# Fitting a nanobody to a TRCF domain

How can a binder cover a greasy patch while satisfying the charged and polar groups around it? This mostly helical site, on a TRCF domain-containing protein from Enterobacteriaceae, sets leucines and a tyrosine beside arginine, lysine and asparagine. Burying the nonpolar groups is rewarding, but burying polar ones without partners is costly.

Target: PALIPEDYLPDVHARLILYKRIANAPDEEGLRELQVEMIDRFGLLPDPAKNLMRLTLLKLQAEKLGILKVDAGPQGGRIEFAADTQVDPLVG

Starting nanobody: QVQLVESGGGLVQPGGRLRLSCAASGFTSSINVNQWYRQSPGTERELVAAILAIGDMTDYGDSVKGRFTISRDNAKTTVYLEMNSLKPEDTATYYCSANVRGVDYWGRGTQVTVSS

Predicted structure:
């Protein structure tokens, strides 16, 4: 299914532009500004879009800390630098 | 040198199927989004399908949803478009694209013709 639901933004071209902007956000602030823009233009984010934002935020936080991988553990102090699921918290 | 090369196009009868491939080479940074577009003469280019590196998540244009499937191999060097239940309206030049660090790179296209 689509990451951004059709009832939020029906045009697939428009959705693709947002996917690219999200994926290429330079930092957490840039991502936050994009989220605000989406809310202003299209309304509150539906759950799939929130999930994409969360995954992207985790990626950016990992890059900021030099972490190439994210541990699935519930405590941040026991990480190994290994890829993990999208629900894993990042150290830092 | 960055390069995207499409293959797998051809002539097929209505109701048939084809698999398009897009081989990527020379990229030094991760591809964030892979895409397929198509264009018929006299029309605007149409987004067909996209696949995001995050979770291999996919999205499709309305005209192909349920009939086409975008996917990527384990090495993430080749992107596929499985095209089922082909219709004459699917006749077009199909282009693959890759988005890397905000820049779109394009292949030269492969022709798909659906005709009796």
């Amino acid at each position: 299914p689509a990451l951004i639901p059709e009832d939020y933004l029906p045009d697939v071209h428009a959705r693709l532009i947002l996917y690219k902007r999200i994926a290429n956000a330079p930092d957490e602030e840039g991502l936050r500004e994009l989220q605000v823009e989406m809310i202003d233009r299209f309304g509150l984010l539906p759950d799939p879009a929130k999930n994409l934002m969360r995954l992207t935020l985790l990626k950016l936080q990992a890059e900021k800390l030099g972490i190439l991988k994210v541990d699935a553990g519930p405590q941040g102090g026991r990480i190994e630098f290994a890829a993990d699921t999208q629900v894993d918290p990042l150290v830092g | 040198q960055v390069q995207l090369v499409e293959s797998g196009g051809g002539l097929v009868q209505p109701g048939g199927r084809l698999r398009l491939s897009c081989a990527a080479s020379g990229f030094t940074s991760s591809i964030n989004v892979n895409q397929w577009y198509r264009q018929s003469p006299g029309t605007e280019r149409e987004l067909v399908a996209a696949i995001l590196a995050i979770g291999d998540m996919t999205d499709y244009g309305d005209s192909v949803k349920g009939r086409f499937t975008i996917s990527r191999d384990n090495a993430k060097t080749t992107v596929y478009l499985e095209m089922n239940s082909l219709k004459p309206e699917d006749t077009a030049t199909y282009y693959c694209s890759a988005n890397v660090r905000g820049v779109d790179y394009w292949g030269r296209g492969t022709q798909v013709t659906v005709s009796s």

None of these binders has been made or tested, and every structure and outcome is a prediction. Residues are numbered sequentially along each chain, not by an antibody scheme. Replacements are always in the binder, and each trial is made from, and compared with, the running best.

## 1. What do Met57 to Leu, Thr58 to Ile and Asp59 to Trp do?

In CDR2, Met57 rests on the target's Leu3, and Thr58 has no steady partner. Asp59 forms a salt bridge with the target's Arg15 and both packs against and hydrogen-bonds to its Tyr19.

The modelled interaction gets much weaker, and no reliable pose emerges. Tryptophan cannot supply aspartate's charge, a plausible cause, though the replacements are not separated.

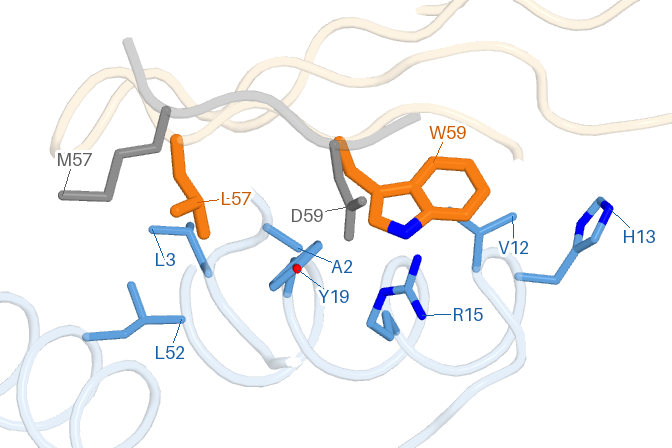
Asp59 to Trp and Met57 to Leu, overlaid on the earlier pose near the target's Leu3, Arg15 and Tyr19, with old side chains gray, new ones orange and target residues blue. Here and below, any dashes link polar atoms that lie close in one sampled model; the text follows the consensus of the predictions, so the two can differ.

## 2. How do Leu52 to Asn, Met57 to Arg and Asn99 to Asp fare?

Leu52 lies against the target's Tyr19, and Met57 against its Leu3. Asn99, in CDR3, packs on the target's Lys20 and hydrogen-bonds to its Asn24.

By the model, this variant is far less likely to bind. Its placement is uncertain, but putting polar groups at two nonpolar contacts may be costly.

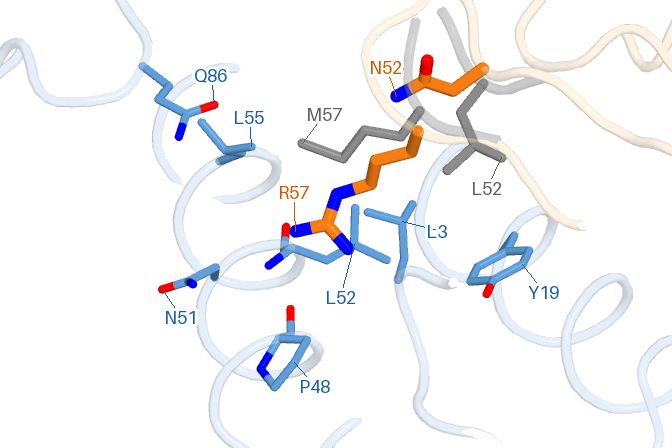
Met57 to Arg and Leu52 to Asn, overlaid on the earlier pose near the target's Leu3 and Tyr19.

## 3. What follows from Leu52 to Met, Asp59 to Ser and Arg101 to Tyr?

Leu52 and Asp59 share the target's Tyr19, Asp59 also pairs with its Arg15, and Arg101 grazes its Asn24.

Predicted binding falls sharply, with no dependable pose. A small residue at 59 now joins a bulky one in faring badly, suggesting that the charge matters, although both come with other replacements.

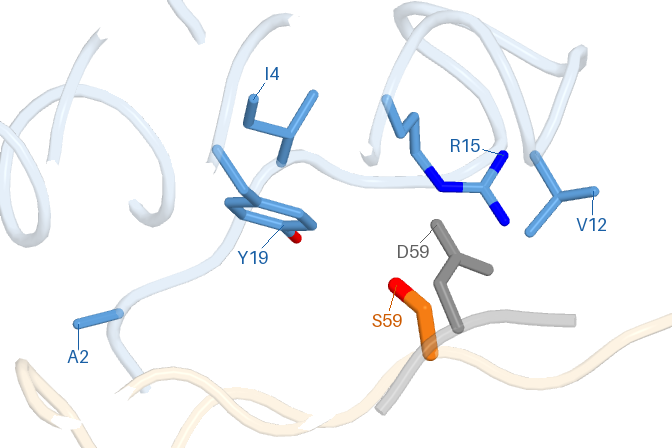
Asp59 to Ser near the target's Arg15 and Tyr19.

## 4. What about Asn32 to Gln, Gln35 to Arg and Thr58 to Ile?

In CDR1, Asn32 touches the target's Ala23 and hydrogen-bonds to its Asn24, while Gln35 lies on its Leu16 and hydrogen-bonds to its Lys20. Thr58 has no steady contact.

The modelled interaction is much weaker, and the binder has no settled position. Arg35 might repel the target's Lys20, and the longer Gln32 might misplace its amide.

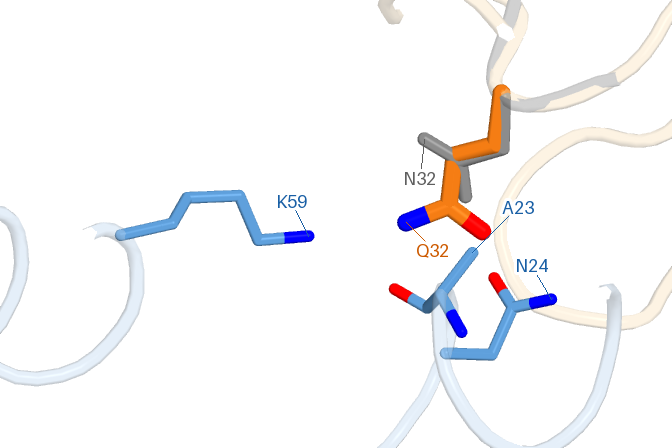
Asn32 to Gln, overlaid on the earlier pose near the target's Ala23 and Asn24.

## 5. What comes of Asn32 to Ser, Ala50 to Pro and Met57 to Gly?

Asn32 meets the target's Ala23 and Asn24, Ala50 only brushes its Leu16, and Met57 covers its Leu3.

The modelled interaction gets stronger, and this becomes the running best. Ser32 keeps the hydrogen bond to the target's Asn24, Pro50 packs on its Leu16, and Gly57 just skims its Ala2. The binder's Ile54 also reaches the target's Lys59. Fuller coverage of Leu16 may help, but no replacement can be credited alone.

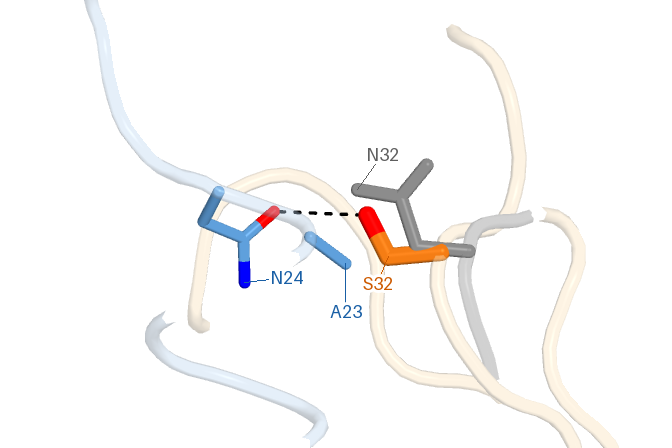
Asn32 to Ser beside the target's Ala23 and Asn24.

## 6. How does the binder take Pro50 to Asn, Ile54 to Phe and Gly55 to Lys?

Pro50 sits on the target's Leu16, Ile54 nestles against its Leu52, Leu55 and Lys59, and Gly55 grazes its Leu55.

Binding becomes far less likely, by the model. Asn50 still meets the target's Leu16, but Phe54 trades the target's Leu52 and Lys59 for its Ala2, and the binder's Lys55 finds no steady partner. Ser32 loses its hydrogen bond and Val33 its packing on the target's Lys20, so the altered CDR2 may disturb the wider fit.

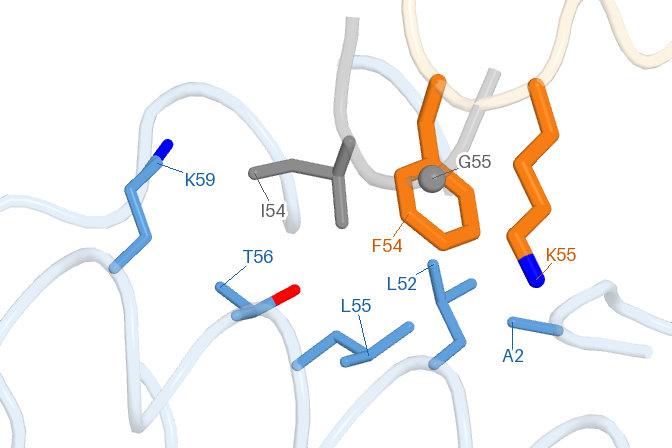
Ile54 to Phe and Gly55 to Lys near the target's Ala2, Leu52, Leu55 and Lys59.

## 7. What happens with Leu52 to Val and Asn99 to Val?

The binder's Leu52 spans the target's Tyr19 and Leu52, while Asn99 engages its Lys20 and Asn24.

A large drop in predicted binding follows. Val52 reaches only the tyrosine. Val99 still packs on the lysine, but both it and Ser32 lack a hydrogen bond to the target's Asn24. Shorter reach and lost polar pairing probably both contribute.

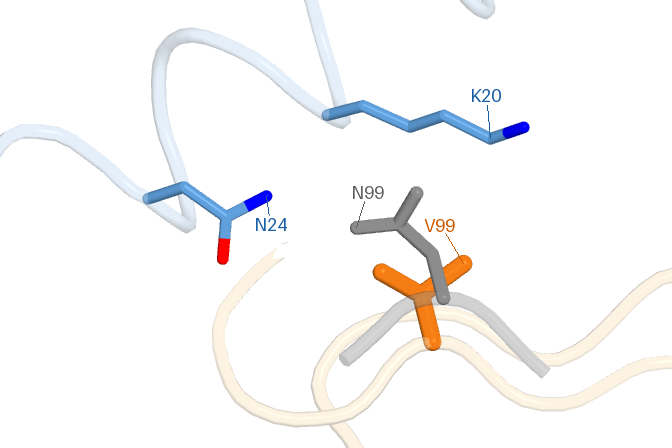
Asn99 to Val beside the target's Lys20 and Asn24.

## 8. What is the effect of Ser32 to Arg and Val33 to Ile?

Ser32 hydrogen-bonds to the target's Asn24, and Val33 leans on its Lys20.

The modelled interaction weakens greatly, leaving no trustworthy pose. Isoleucine adds just one carbon, so the likelier culprit is the long, positive arginine near a target lysine.

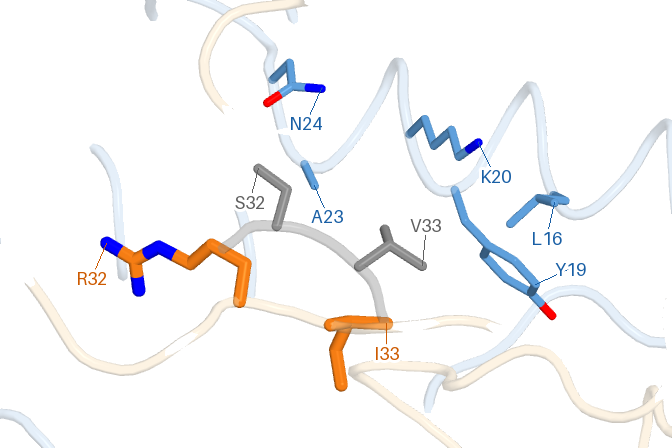
Val33 to Ile and Ser32 to Arg, overlaid on the earlier pose near the target's Lys20 and Asn24.

## 9. Where do Leu52 to Ser, Asn99 to Leu and Gly102 to Ser lead?

The binder's Leu52 covers the target's Tyr19 and Leu52. Asn99 contacts the target's Lys20 and Asn24, and Gly102 lightly touches that asparagine.

The model rates this variant far less likely to bind and cannot place it reliably. Ser52 offers little nonpolar surface and Leu99 no side-chain hydrogen bond, so both may mismatch their surroundings.

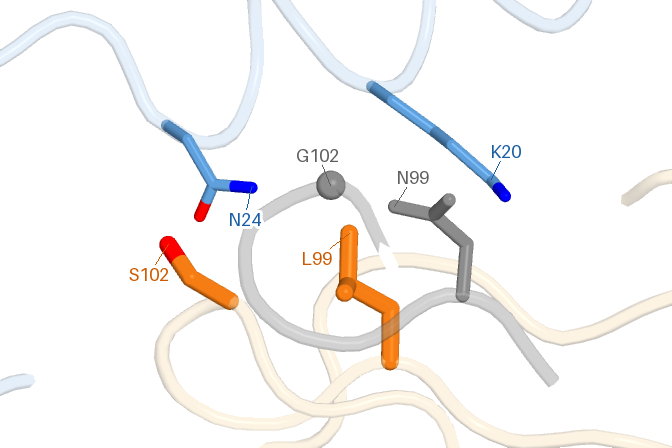
Asn99 to Leu and Gly102 to Ser near the target's Lys20 and Asn24.

## 10. How do Asn99 to Arg, Arg101 to Tyr and Gly102 to Ser play out?

All three CDR3 residues border the target's Asn24, but only Asn99 hydrogen-bonds to it, while also packing on its Lys20.

Predicted binding is much weaker, with no clear pose. Arg99 would bring like charge toward the lysine, though the other replacements could share the blame.

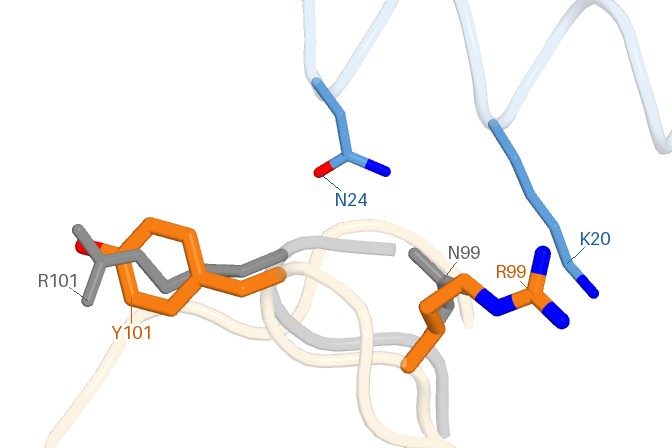
Asn99 to Arg and Arg101 to Tyr, overlaid on the earlier pose near the target's Lys20 and Asn24.

## 11. What do Gln35 to Trp, Pro50 to Tyr and Asn99 to Gln bring?

Gln35 and Pro50 both rest on the target's Leu16, and Asn99 links its Lys20 and Asn24.

The modelled interaction gets weaker. Trp35 covers the target's Leu16 and Lys20, Tyr50 covers its Val12, Leu16 and Tyr19, and the binder's Tyr37 gains a hydrogen bond to the target's His13. However, Gln99 bonds to the backbone of the target's Lys20 instead of its Asn24, which Ser32 also releases. Extra packing apparently does not compensate.

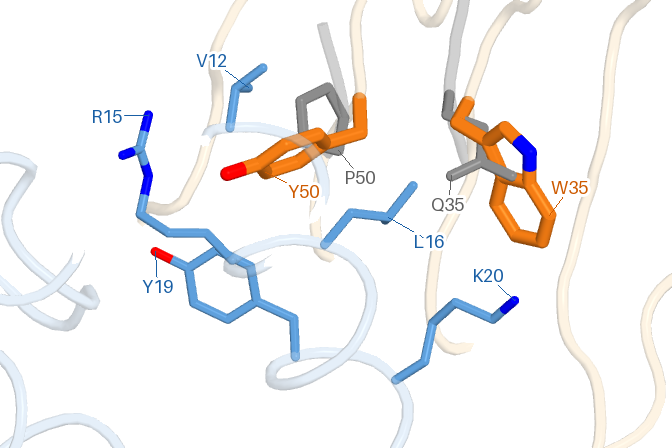
Pro50 to Tyr and Gln35 to Trp near the target's Val12, Leu16, Tyr19 and Lys20.

## 12. What results from Pro50 to Ala, Leu52 to Asn and Asn99 to Asp?

Pro50 packs against the target's Leu16, the binder's Leu52 against the target's Tyr19 and Leu52, and Asn99 meets its Lys20 and Asn24.

This variant is less likely to bind, by the model. Asp99 preserves both contacts, but Ala50 scarcely reaches the target's Leu16, Asn52 keeps only its Tyr19, and Ser32 loses its hydrogen bond. These losses seem to outweigh new contacts from Ile54 and Asp56 to the target's Ala23 and Ala2, respectively.

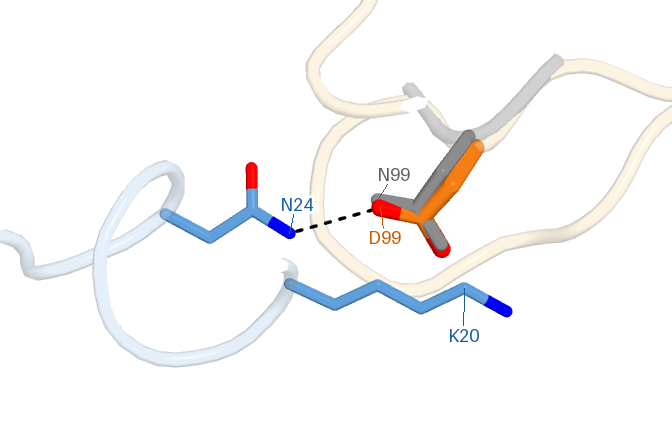
Asn99 to Asp beside the target's Lys20 and Asn24.

## 13. What changes with Ser32 to Asn and Asn34 to Ser?

Ser32 hydrogen-bonds to the target's Asn24, while Asn34 has no steady target contact.

Predicted binding strengthens, and both replacements enter the running best. The restored Asn32 keeps the hydrogen bond and again packs on the target's Ala23, a plausible source of the gain. Ser34 has no steady partner but could act through loop shape.

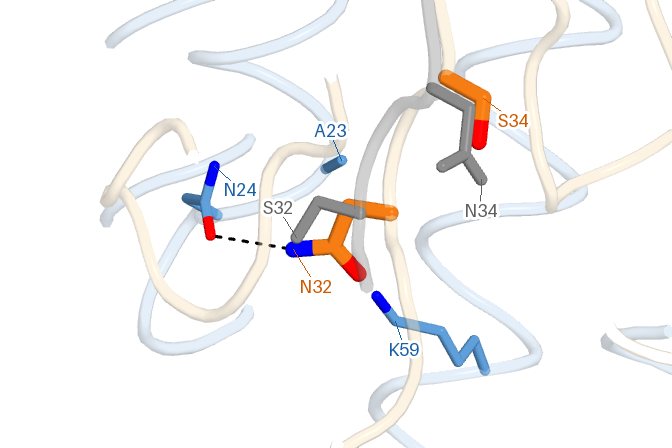
Ser32 to Asn and Asn34 to Ser near the target's Ala23 and Asn24.

## 14. How do Val33 to Ile, Ala53 to Arg and Thr58 to Gln turn out?

Val33 lies on the target's Lys20, Ala53 has no steady contact, and Thr58 grazes the target's Leu3.

The modelled interaction becomes far weaker, and no convincing pose remains. The contacts do not explain why.

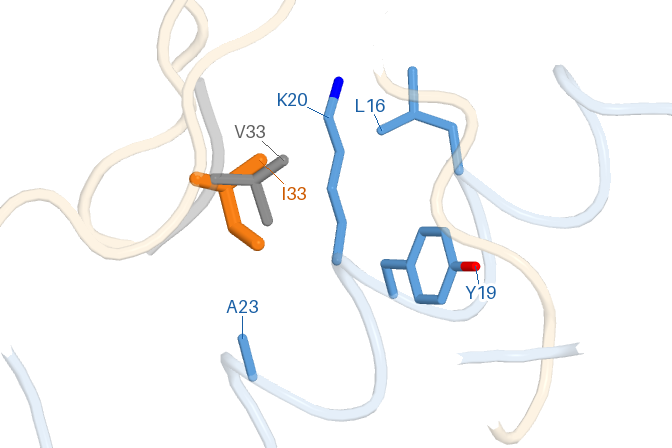
Val33 to Ile, overlaid on the earlier pose near the target's Leu16, Tyr19 and Lys20.

## 15. And Ser29 to Lys with Val33 to Ile and Thr58 to Gln?

Ser29 has no steady partner, while Val33 and Thr58 start from the same contacts as in trial 14.

By the model, this design is more likely to bind, and it becomes the running best. Ile33 spreads across the target's Leu16, Tyr19 and Lys20, probably filling space that valine leaves open. Lys29 makes no steady contact, and Gln58 only brushes the target's Leu3. Ile54 gains the target's Thr56 and the Tyr60 backbone bonds to its Arg15, though Pro50 loses a contact with its Tyr19. In hindsight, Arg53 is the main suspect in trial 14.

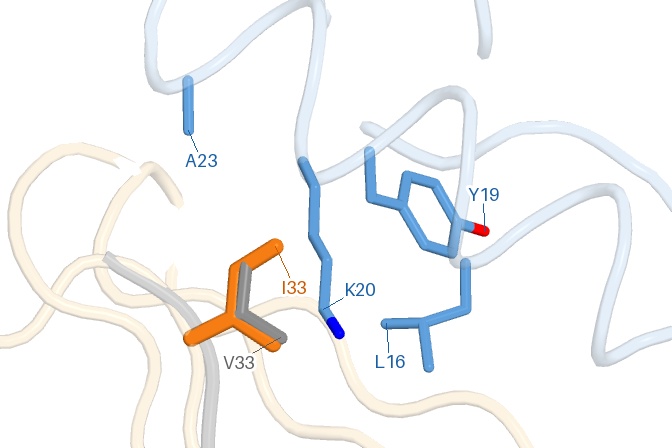
Val33 to Ile beside the target's Leu16, Tyr19 and Lys20.

## 16. What do Leu52 to Asn, Gly57 to Arg and Asn99 to Asp do together?

The binder's Leu52 packs on the target's Tyr19 and Leu52, Gly57 skims its Ala2 and Leu3, and Asn99 holds its Lys20 and Asn24.

The modelled interaction weakens sharply and the pose shifts. Asp99 retains its contacts, but Asn52 has no steady ones and Arg57 merely grazes the target's Ala2. Ile33 leaves the target's Leu16, and Gly102 loses a backbone hydrogen bond to its Asn24. Losing the leucine probably unseats the binder, perhaps aided by arginine's bulk.

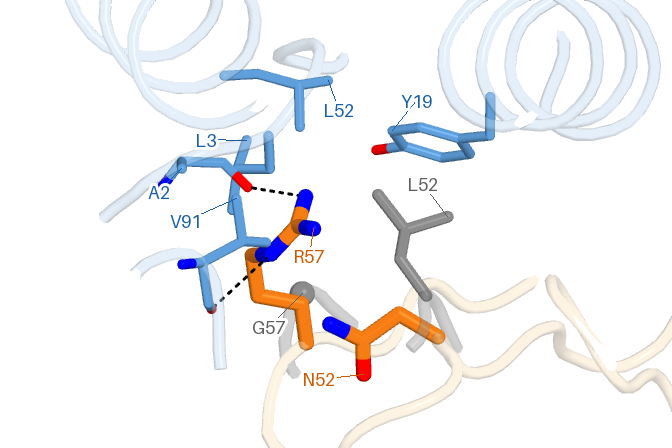
Gly57 to Arg and Leu52 to Asn near the target's Ala2, Leu3, Tyr19 and Leu52.

## What does this target want from a binder?

The best design comes from trial 15. It differs from the start by Lys29, Ile33, Ser34, Pro50, Gly57 and Gln58, and has a confidently modelled interface and much stronger predicted binding.

Final nanobody: QVQLVESGGGLVQPGGRLRLSCAASGFTKSINISQWYRQSPGTERELVAPILAIGDGQDYGDSVKGRFTISRDNAKTTVYLEMNSLKPEDTATYYCSANVRGVDYWGRGTQVTVSS

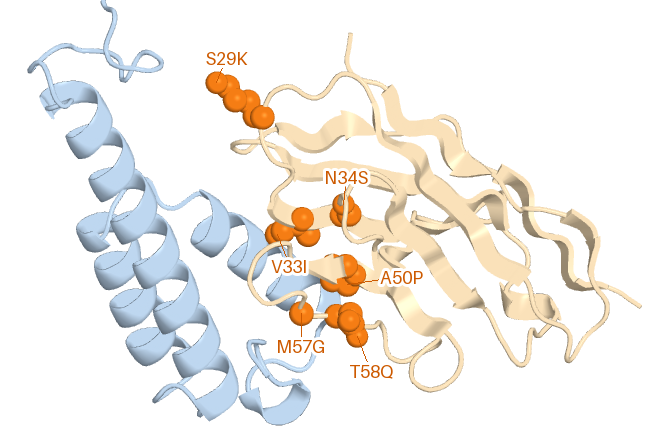
The final complex, with the target pale blue, the binder pale orange and side chains that differ from the start as orange spheres.

The predictions favor moderately sized nonpolar side chains over the greasy patch. Ile33, Leu47 and Pro50 cover the target's Leu16, the binder's Leu52 covers the target's Tyr19 and Leu52, and Ile54 lies against its Leu55, Thr56 and Lys59.

Around that patch, they favor matched polar partners: Asp59 for the target's Arg15 and Tyr19, Gln35 and Asp104 for its Lys20, and Lys65 for its Glu6. Asn32, Asn99 and the Gly102 backbone supply hydrogen bonds to the target's Asn24.

They disfavor designs that replace the binder's Leu52 or Asp59, give up hydrogen bonds to the target's Asn24, put aromatic rings at 35, 50 or 54, or add arginine at 32, 35, 53, 57 or 99. Because every trial combines replacements, these patterns are firmer than the verdict on any single residue.